A tryptophan lay on the strands of the target, an acylphosphatase from Eubacteriales, amid methionines, tyrosines and glutamates. The binder facing it was a nanobody. All structures and binding changes described here were computed, not measured.

Target sequence: MIRKHLYVMGRVQGVGFRFFAQRQAAAFHLSGYVQNLDNGMVELEIQGEPEDIEKFLLAVSRGTTWIQPERIWQEDMPVTPESGFYRKG

Starting nanobody: EVQLQASGGGLVQPGGSLRLSCAASGIISRFNYISWYRQAPGKQREVVATILKPDETDYQDSVEGRFTISRDMAKNTVYLQMNSLKPEDTAVYFCNARDRGRGDELYWGQGTQVTVSS

Computed backbone of the complex, before any changes:
Amino acid sequence: MIRKHLYVMGRVQGVGFRFFAQRQAAAFHLSGYVQNLDNGMVELEIQGEPEDIEKFLLAVSRGTTWIQPERIWQEDMPVTPESGFYRKG
Amino acid sequence: EVQLQASGGGLVQPGGSLRLSCAASGIISRFNYISWYRQAPGKQREVVATILKPDETDYQDSVEGRFTISRDMAKNTVYLQMNSLKPEDTAVYFCNARDRGRGDELYWGQGTQVTVSS
Repeated sequence: MIRKHLYVMGRVQGVGFRFFAQRQAAAFHLSGYVQNLDNGMVELEIQGEPEDIEKFLLAVSRGTTWIQPERIWQEDMPVTPESGFYRKG
Repeated sequence: EVQLQASGGGLVQPGGSLRLSCAASGIISRFNYISWYRQAPGKQREVVATILKPDETDYQDSVEGRFTISRDMAKNTVYLQMNSLKPEDTAVYFCNARDRGRGDELYWGQGTQVTVSS
């Protein structure tokens, strides 16, 4: 079990990204949160098994027709007790 | 509690330059995300520059090419170099940081006034 802190940049606000992230987190059994920031970035923390996090990151980097991420910043962070994936803001 | 204090503002003519400093009461290396924002009277605040660890930067379109965000870990300080200043840049400038693990905690300090007028 690992946890990652992410900032996603690109065409990622107002295009259904947070709903997409919730669906992917549920599919890959991840906990954490997703939040829009005032500068157009999206902030996430994702926690789960390394293989599932890699699947999540691949899905996010591919995006959808409307979600066009250009850059994903990431850093490992300590795990914390958490069972859900929440949309903040 | 960590506080971020902005300084270095002043009155300058259009085309002039200023360098703002943001000093932290705690160690800035703990923050993955530090930004400068500004607020003019009667306007909503806007984020003008962001630095992500270690030194990835992002700028609002209106200031890109004119403003540079940087940090000095030894001095525990973040800077905003502002060149080619315009009257539209007149505002109170603040710095803030986002703590990881909660996503909804922000650290704010006092702002510094920048006035650009002929």

Numbering ran sequentially along each chain, not by an antibody scheme. Initially, binder Y33 and L52 lay against target Y7, with L52 also touching that tryptophan, W73. Binder E56 and R98 paired with target R71 and E43, respectively. Each step was compared with the template, the best design so far.

## Step 1: D58Y/G101A

The predicted interface for D58Y/G101A was far better than the starting one. In CDR2, D58 had rested against target M41. Y58 instead packed on target M9 and E70 and hydrogen-bonded to E70 and the G10 backbone, so both ring and hydroxyl found partners. In CDR3, A101 lost the glycine's backbone hydrogen bond to target E45. The pose also shifted, and neither replacement was isolated. This became the template.

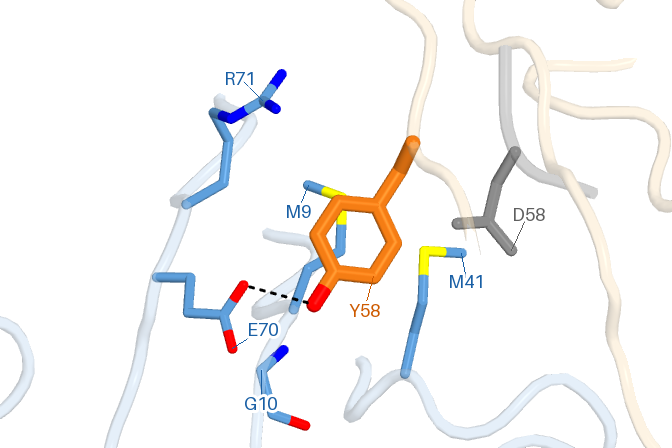
D58Y beside target M9, G10, M41 and E70, with the old side chain gray, the new one orange and target residues blue. Only one of the repeated predictions is pictured each time, with dashes for its possible hydrogen bonds; the text follows the consensus of the predictions, so the two can differ.

## Step 2: P54N/E105K

With P54N/E105K in place, predicted binding was stronger. N54 in CDR2 reached target W73, which the proline had not steadily touched, while CDR3 position 105 had no lasting contact before or after. Binder T50 gained packing on target M41, although binder N32 and K53 lost contacts. The added packing may have helped. Both replacements were carried forward.

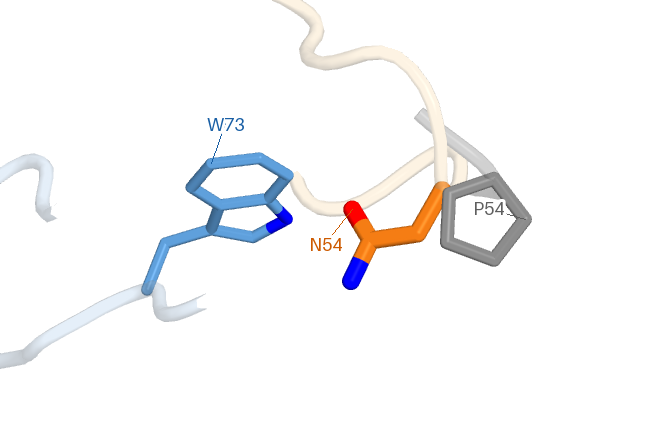
P54N beside target W73.

## Step 3: K53L/R100Y

Making K53L/R100Y sent predicted binding sharply down. In CDR3, R100 had formed salt bridges with target E43 and E45 and hydrogen bonds with target H5 and Y33. Tyrosine still reached H5, Y33 and E45, but had no charge for the acidic pair, a plausible cause. CDR2 position 53 only grazed target E75 either way. The template stayed.

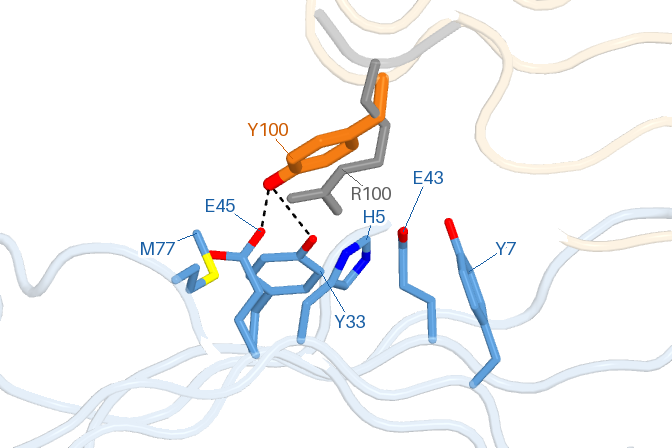
R100Y among target H5, Y33, E43 and E45.

## Step 4: Y33S/L52K

With Y33S/L52K, the modelled association seemed to deteriorate greatly, leaving no reliable pose. Binder Y33 in CDR1 had covered target Y7, L37 and M41, and L52 in CDR2 had covered Y7, M9, M41 and W73. A small polar residue and a charged one probably suited this hydrophobic patch poorly. Neither was kept.

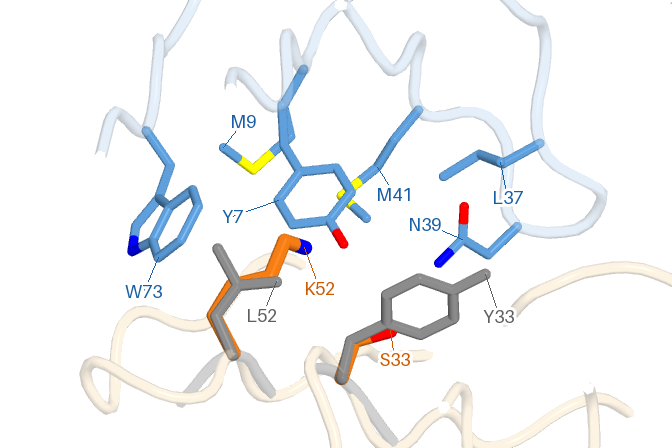
Y33S/L52K laid onto the template's pose, near target Y7, M9, L37, M41 and W73.

## Step 5: S35T/R100I

The predicted interface for S35T/R100I was worse than the template's. T35 in CDR1 kept the serine's hydrogen bond to target N39 and added packing, but binder Y37 lost its bond to that residue's backbone. I100 merely brushed target H5, Y7 and E43, with no way to replace the arginine's polar bonds. The pair was dropped.

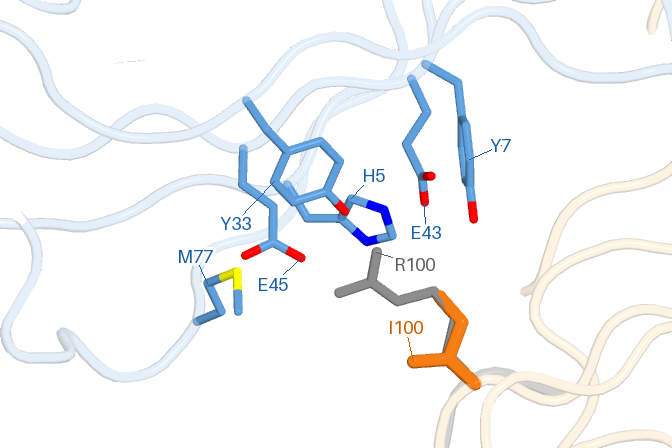
R100I near target H5, Y7, E43 and E45.

## Step 6: N32T/R100I

With N32T/R100I, predicted binding was much weaker. T32 in CDR1 packed on target Y7, which the asparagine had only skimmed, while I100 again lacked the salt bridges. The contacts did not explain why this fared worse than step 5. The template was unchanged.

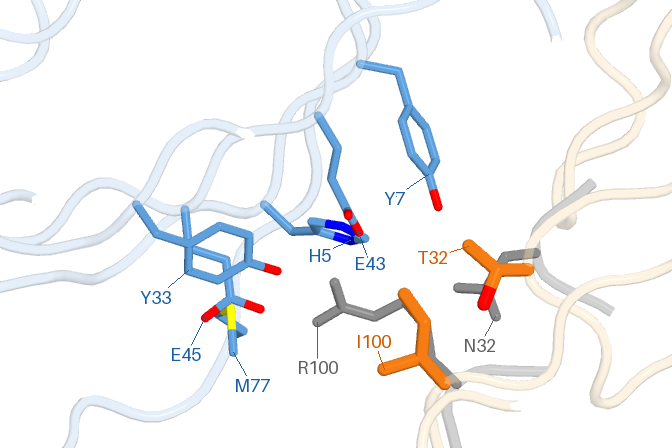
N32T/R100I near target H5, Y7, E43 and E45.

## Step 7: S35H/R98Y

S35H/R98Y lowered predicted binding steeply, and no dependable pose emerged. Binder S35 had hydrogen-bonded to target N39, and R98 in CDR3 had paired with target E43. Histidine may have crowded the serine's space, but the two effects could not be separated. Both were discarded.

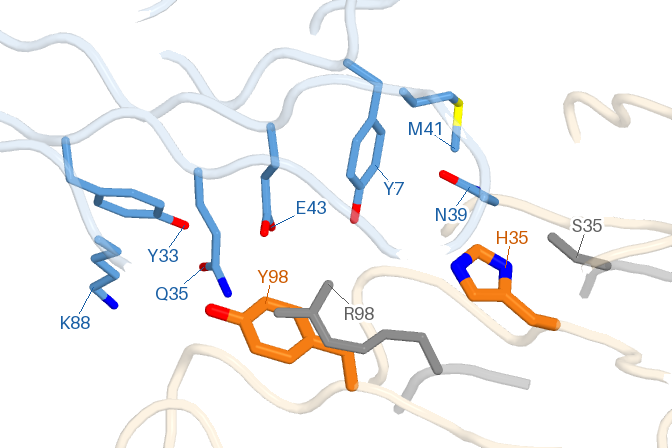
S35H/R98Y with target Q35, N39, M41 and E43.

## Step 8: S35I/Y58F

Under S35I/Y58F, the computed association seemed to worsen greatly. F58 still packed on target M9 and E70 but, lacking a hydroxyl, lost the bonds to G10 and E70. I35 touched target N39 without hydrogen bonding, and binder Y37 lost its hold there. Packing alone apparently could not substitute for these polar contacts. The template stood.

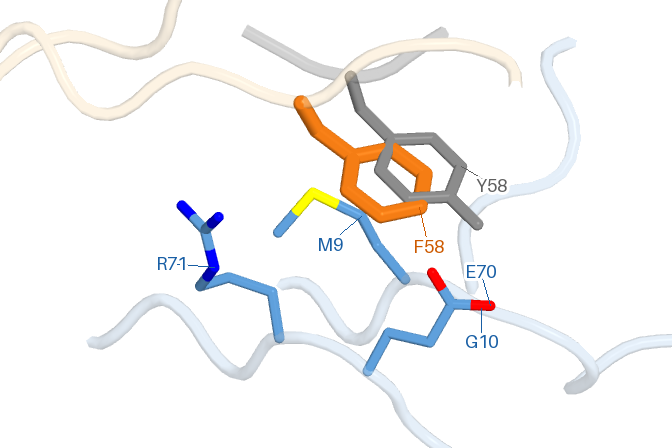
Y58F beside target M9, G10 and E70.

## Step 9: L52Q/Y58L

The predicted interface for L52Q/Y58L was far worse, with no trustworthy pose. Glutamine put a polar amide where leucine had met the target's methionines and aromatic rings. Leucine at 58 removed the ring and hydroxyl that had engaged target M9, G10 and E70. Either could have mattered, and neither was retained.

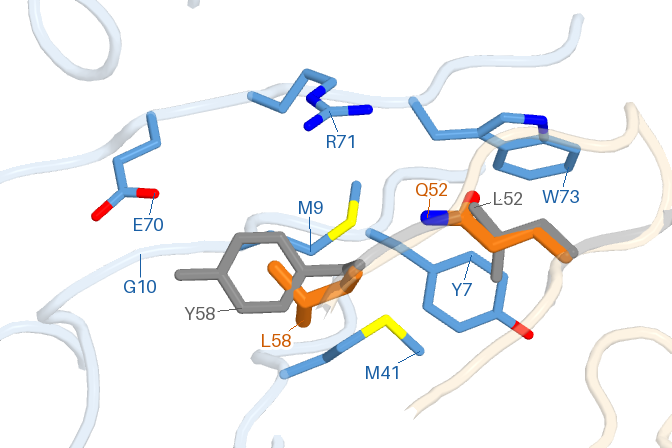
L52Q/Y58L laid onto the template's pose, near target Y7, M9, G10, E70 and W73.

## Step 10: Y33N/T50E

With Y33N/T50E in place, modelled binding was much weaker and the pose uncertain. Binder Y33 and T50, the latter in CDR2, had both packed on target M41. Losing the ring while bringing a carboxylate toward methionine probably spoiled that nonpolar contact. The template remained.

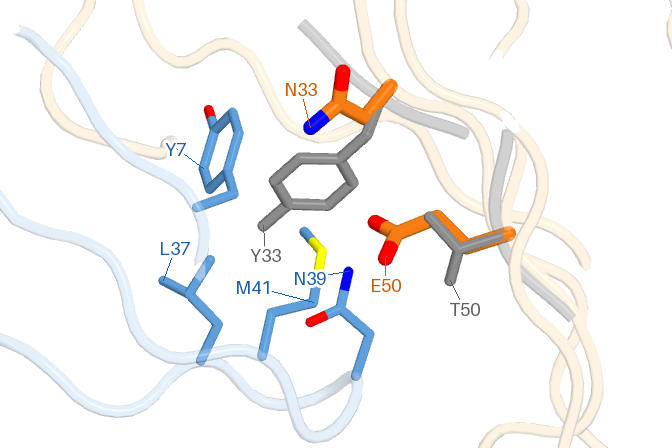
Y33N/T50E laid onto the template's pose, near target Y7, L37, N39 and M41.

## Step 11: T57Q/R100S

Making T57Q/R100S cut predicted binding heavily. Q57 in CDR2 preserved the threonine's hydrogen bond to target R71, which used the binder's backbone. S100, short and neutral, lost all the arginine's steady contacts and was the likelier cause. The pair was set aside.

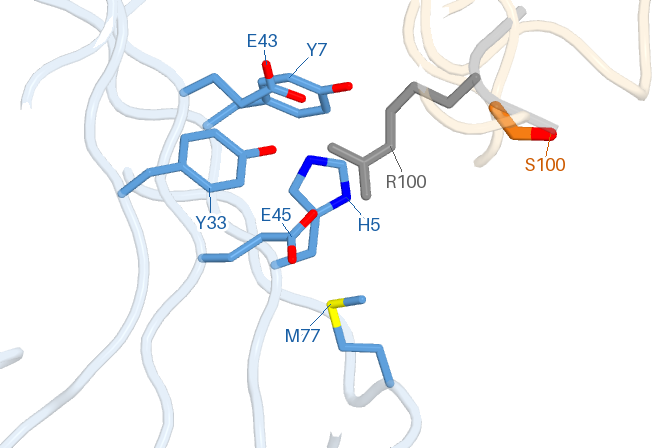
R100S near target H5, Y33, E43 and E45.

## Step 12: R98K/R100G

With R98K/R100G, the predicted association seemed to deteriorate badly. K98 remained positive but lost the salt bridge to target E43, only grazing L37. G100 made no persistent contact. Neither position now paired with the target's glutamates, suggesting that reach mattered alongside charge. The template was kept.

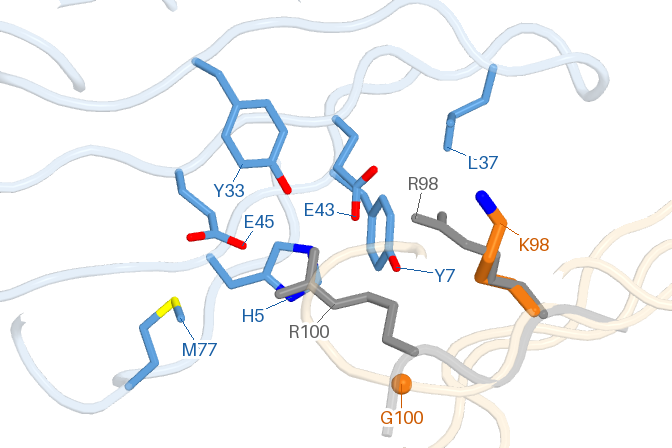
R98K/R100G near target H5, L37, E43 and E45.

## Step 13: S35R/T50D

The computed interface for S35R/T50D was far poorer and had no convincing pose. Small neutral residues that had met target N39 and M41 both became charged. Arginine may have been too bulky, and aspartate costly to bury. Neither went forward.

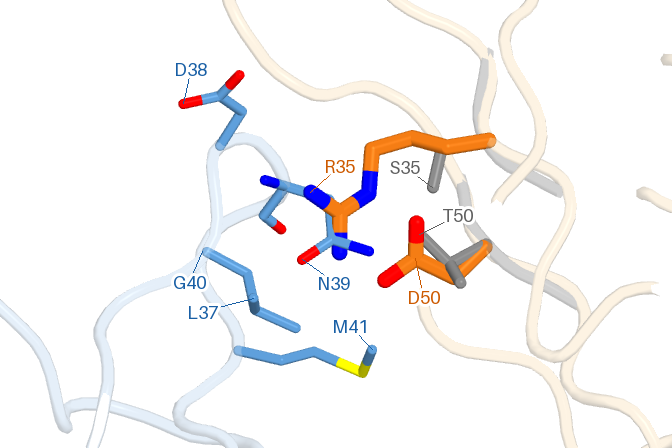
S35R/T50D laid onto the template's pose, near target D38, N39 and M41.

## Step 14: N32R/R98W

With N32R/R98W, predicted binding was far weaker, and the pose could not be trusted. Binder N32 had only lightly touched target H5 and Y7, while tryptophan could not reproduce R98's salt bridge to target E43. Added bulk at either position may have interfered. The template stayed.

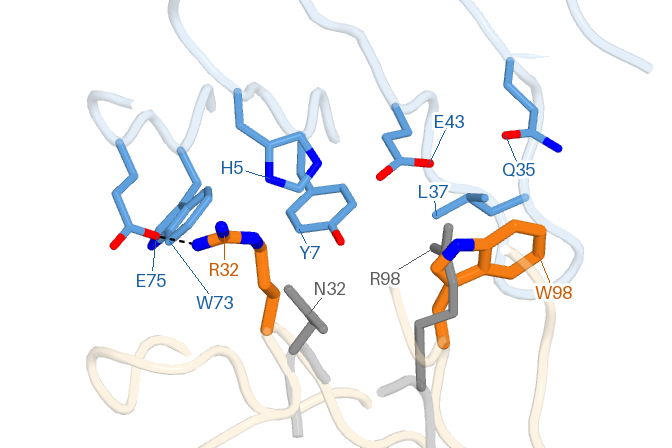
N32R/R98W with target H5, Y7, Q35, L37 and E43.

## Step 15: S35Q/T57A

S35Q/T57A brought predicted binding down markedly. Both hydrogen bonds survived, from position 35 to target N39 and from the backbone of 57 to target R71. However, binder Y37 lost contacts with target D38 and N39, and binder Y33 left target L37. The longer glutamine may have displaced these neighbours. Both replacements were dropped.

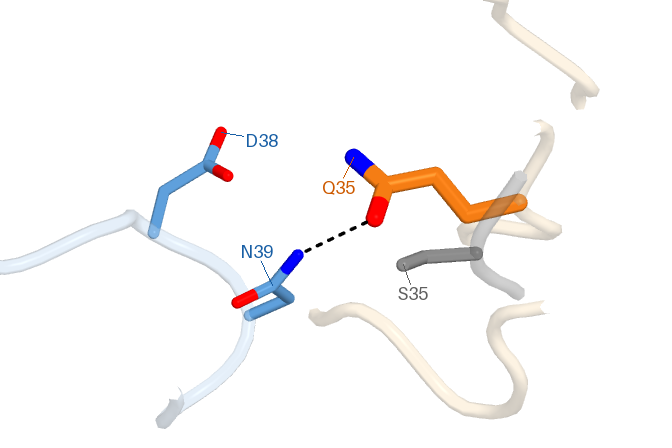
S35Q beside target D38 and N39.

## Step 16: Y33E/L52F

With Y33E/L52F, the modelled association seemed to decline greatly. F52 retained all the leucine's partners. Binder E33 still touched target Y7 and took over from binder S35 in bonding to target N39, but abandoned L37 and M41. That lost hydrophobic cover was the more plausible cause. The template stood.

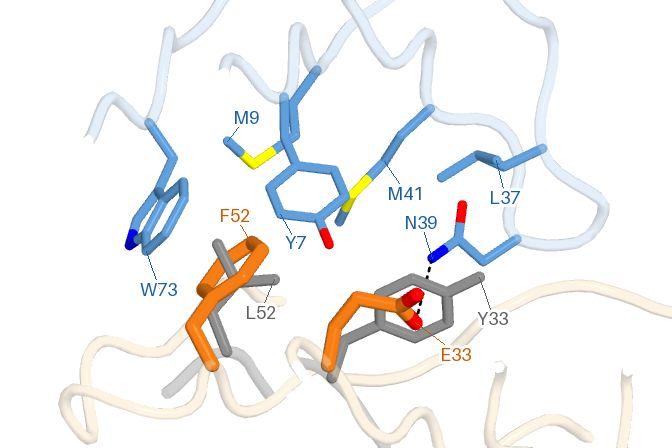
Y33E/L52F among target Y7, L37, N39, M41 and W73.

## Step 17: E56W/R98Y

The predicted interface for E56W/R98Y was about equal to the template's. W56 in CDR2 traded a salt bridge with target R71 for packing on M9, R71, I72 and W73. Y98 exchanged its predecessor's salt bridge for hydrogen bonds to target Q35 and E43 and packing on L37 and E43. These contacts may have offset the lost charge pairs, and R98Y alone probably did not explain step 7. The template was retained.

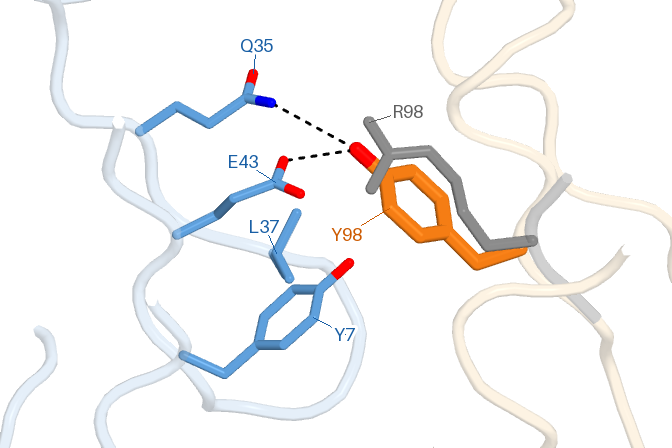
R98Y among target Y7, Q35, L37 and E43.

## The resulting design

The best design carried P54N/D58Y/G101A/E105K. Its predicted binding was far better than the start's, with a confidently modelled interface.

Final sequence: EVQLQASGGGLVQPGGSLRLSCAASGIISRFNYISWYRQAPGKQREVVATILKNDETYYQDSVEGRFTISRDMAKNTVYLQMNSLKPEDTAVYFCNARDRARGDKLYWGQGTQVTVSS

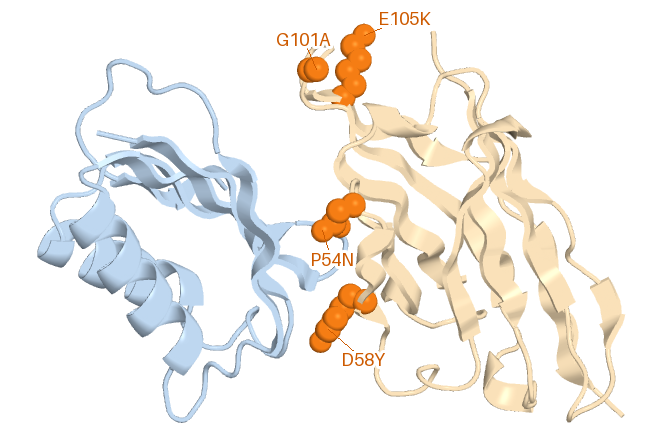
The final complex, with the target pale blue, the binder pale orange and side chains differing from the start as orange spheres.

## What the target wanted

Because replacements came in pairs, these preferences were inferred. The predictions favored a hydrophobic centre, with binder Y33 and L52 covering target Y7, M9, L37, M41 and W73, supported by T50 and N54. Around it, they favored tyrosine at binder 58 for target M9, G10 and E70, and arginine at binder 100 for target E43 and E45. A small serine at binder 35 suited target N39, beside framework Y37 and V47.

Binder E56 and R98 supplied salt bridges, though an aromatic pair did about as well. The predictions argued against polar or charged replacements at 33 and 52, acids at 50, larger residues at 35, and losing the hydroxyl at 58 or the arginine at 100.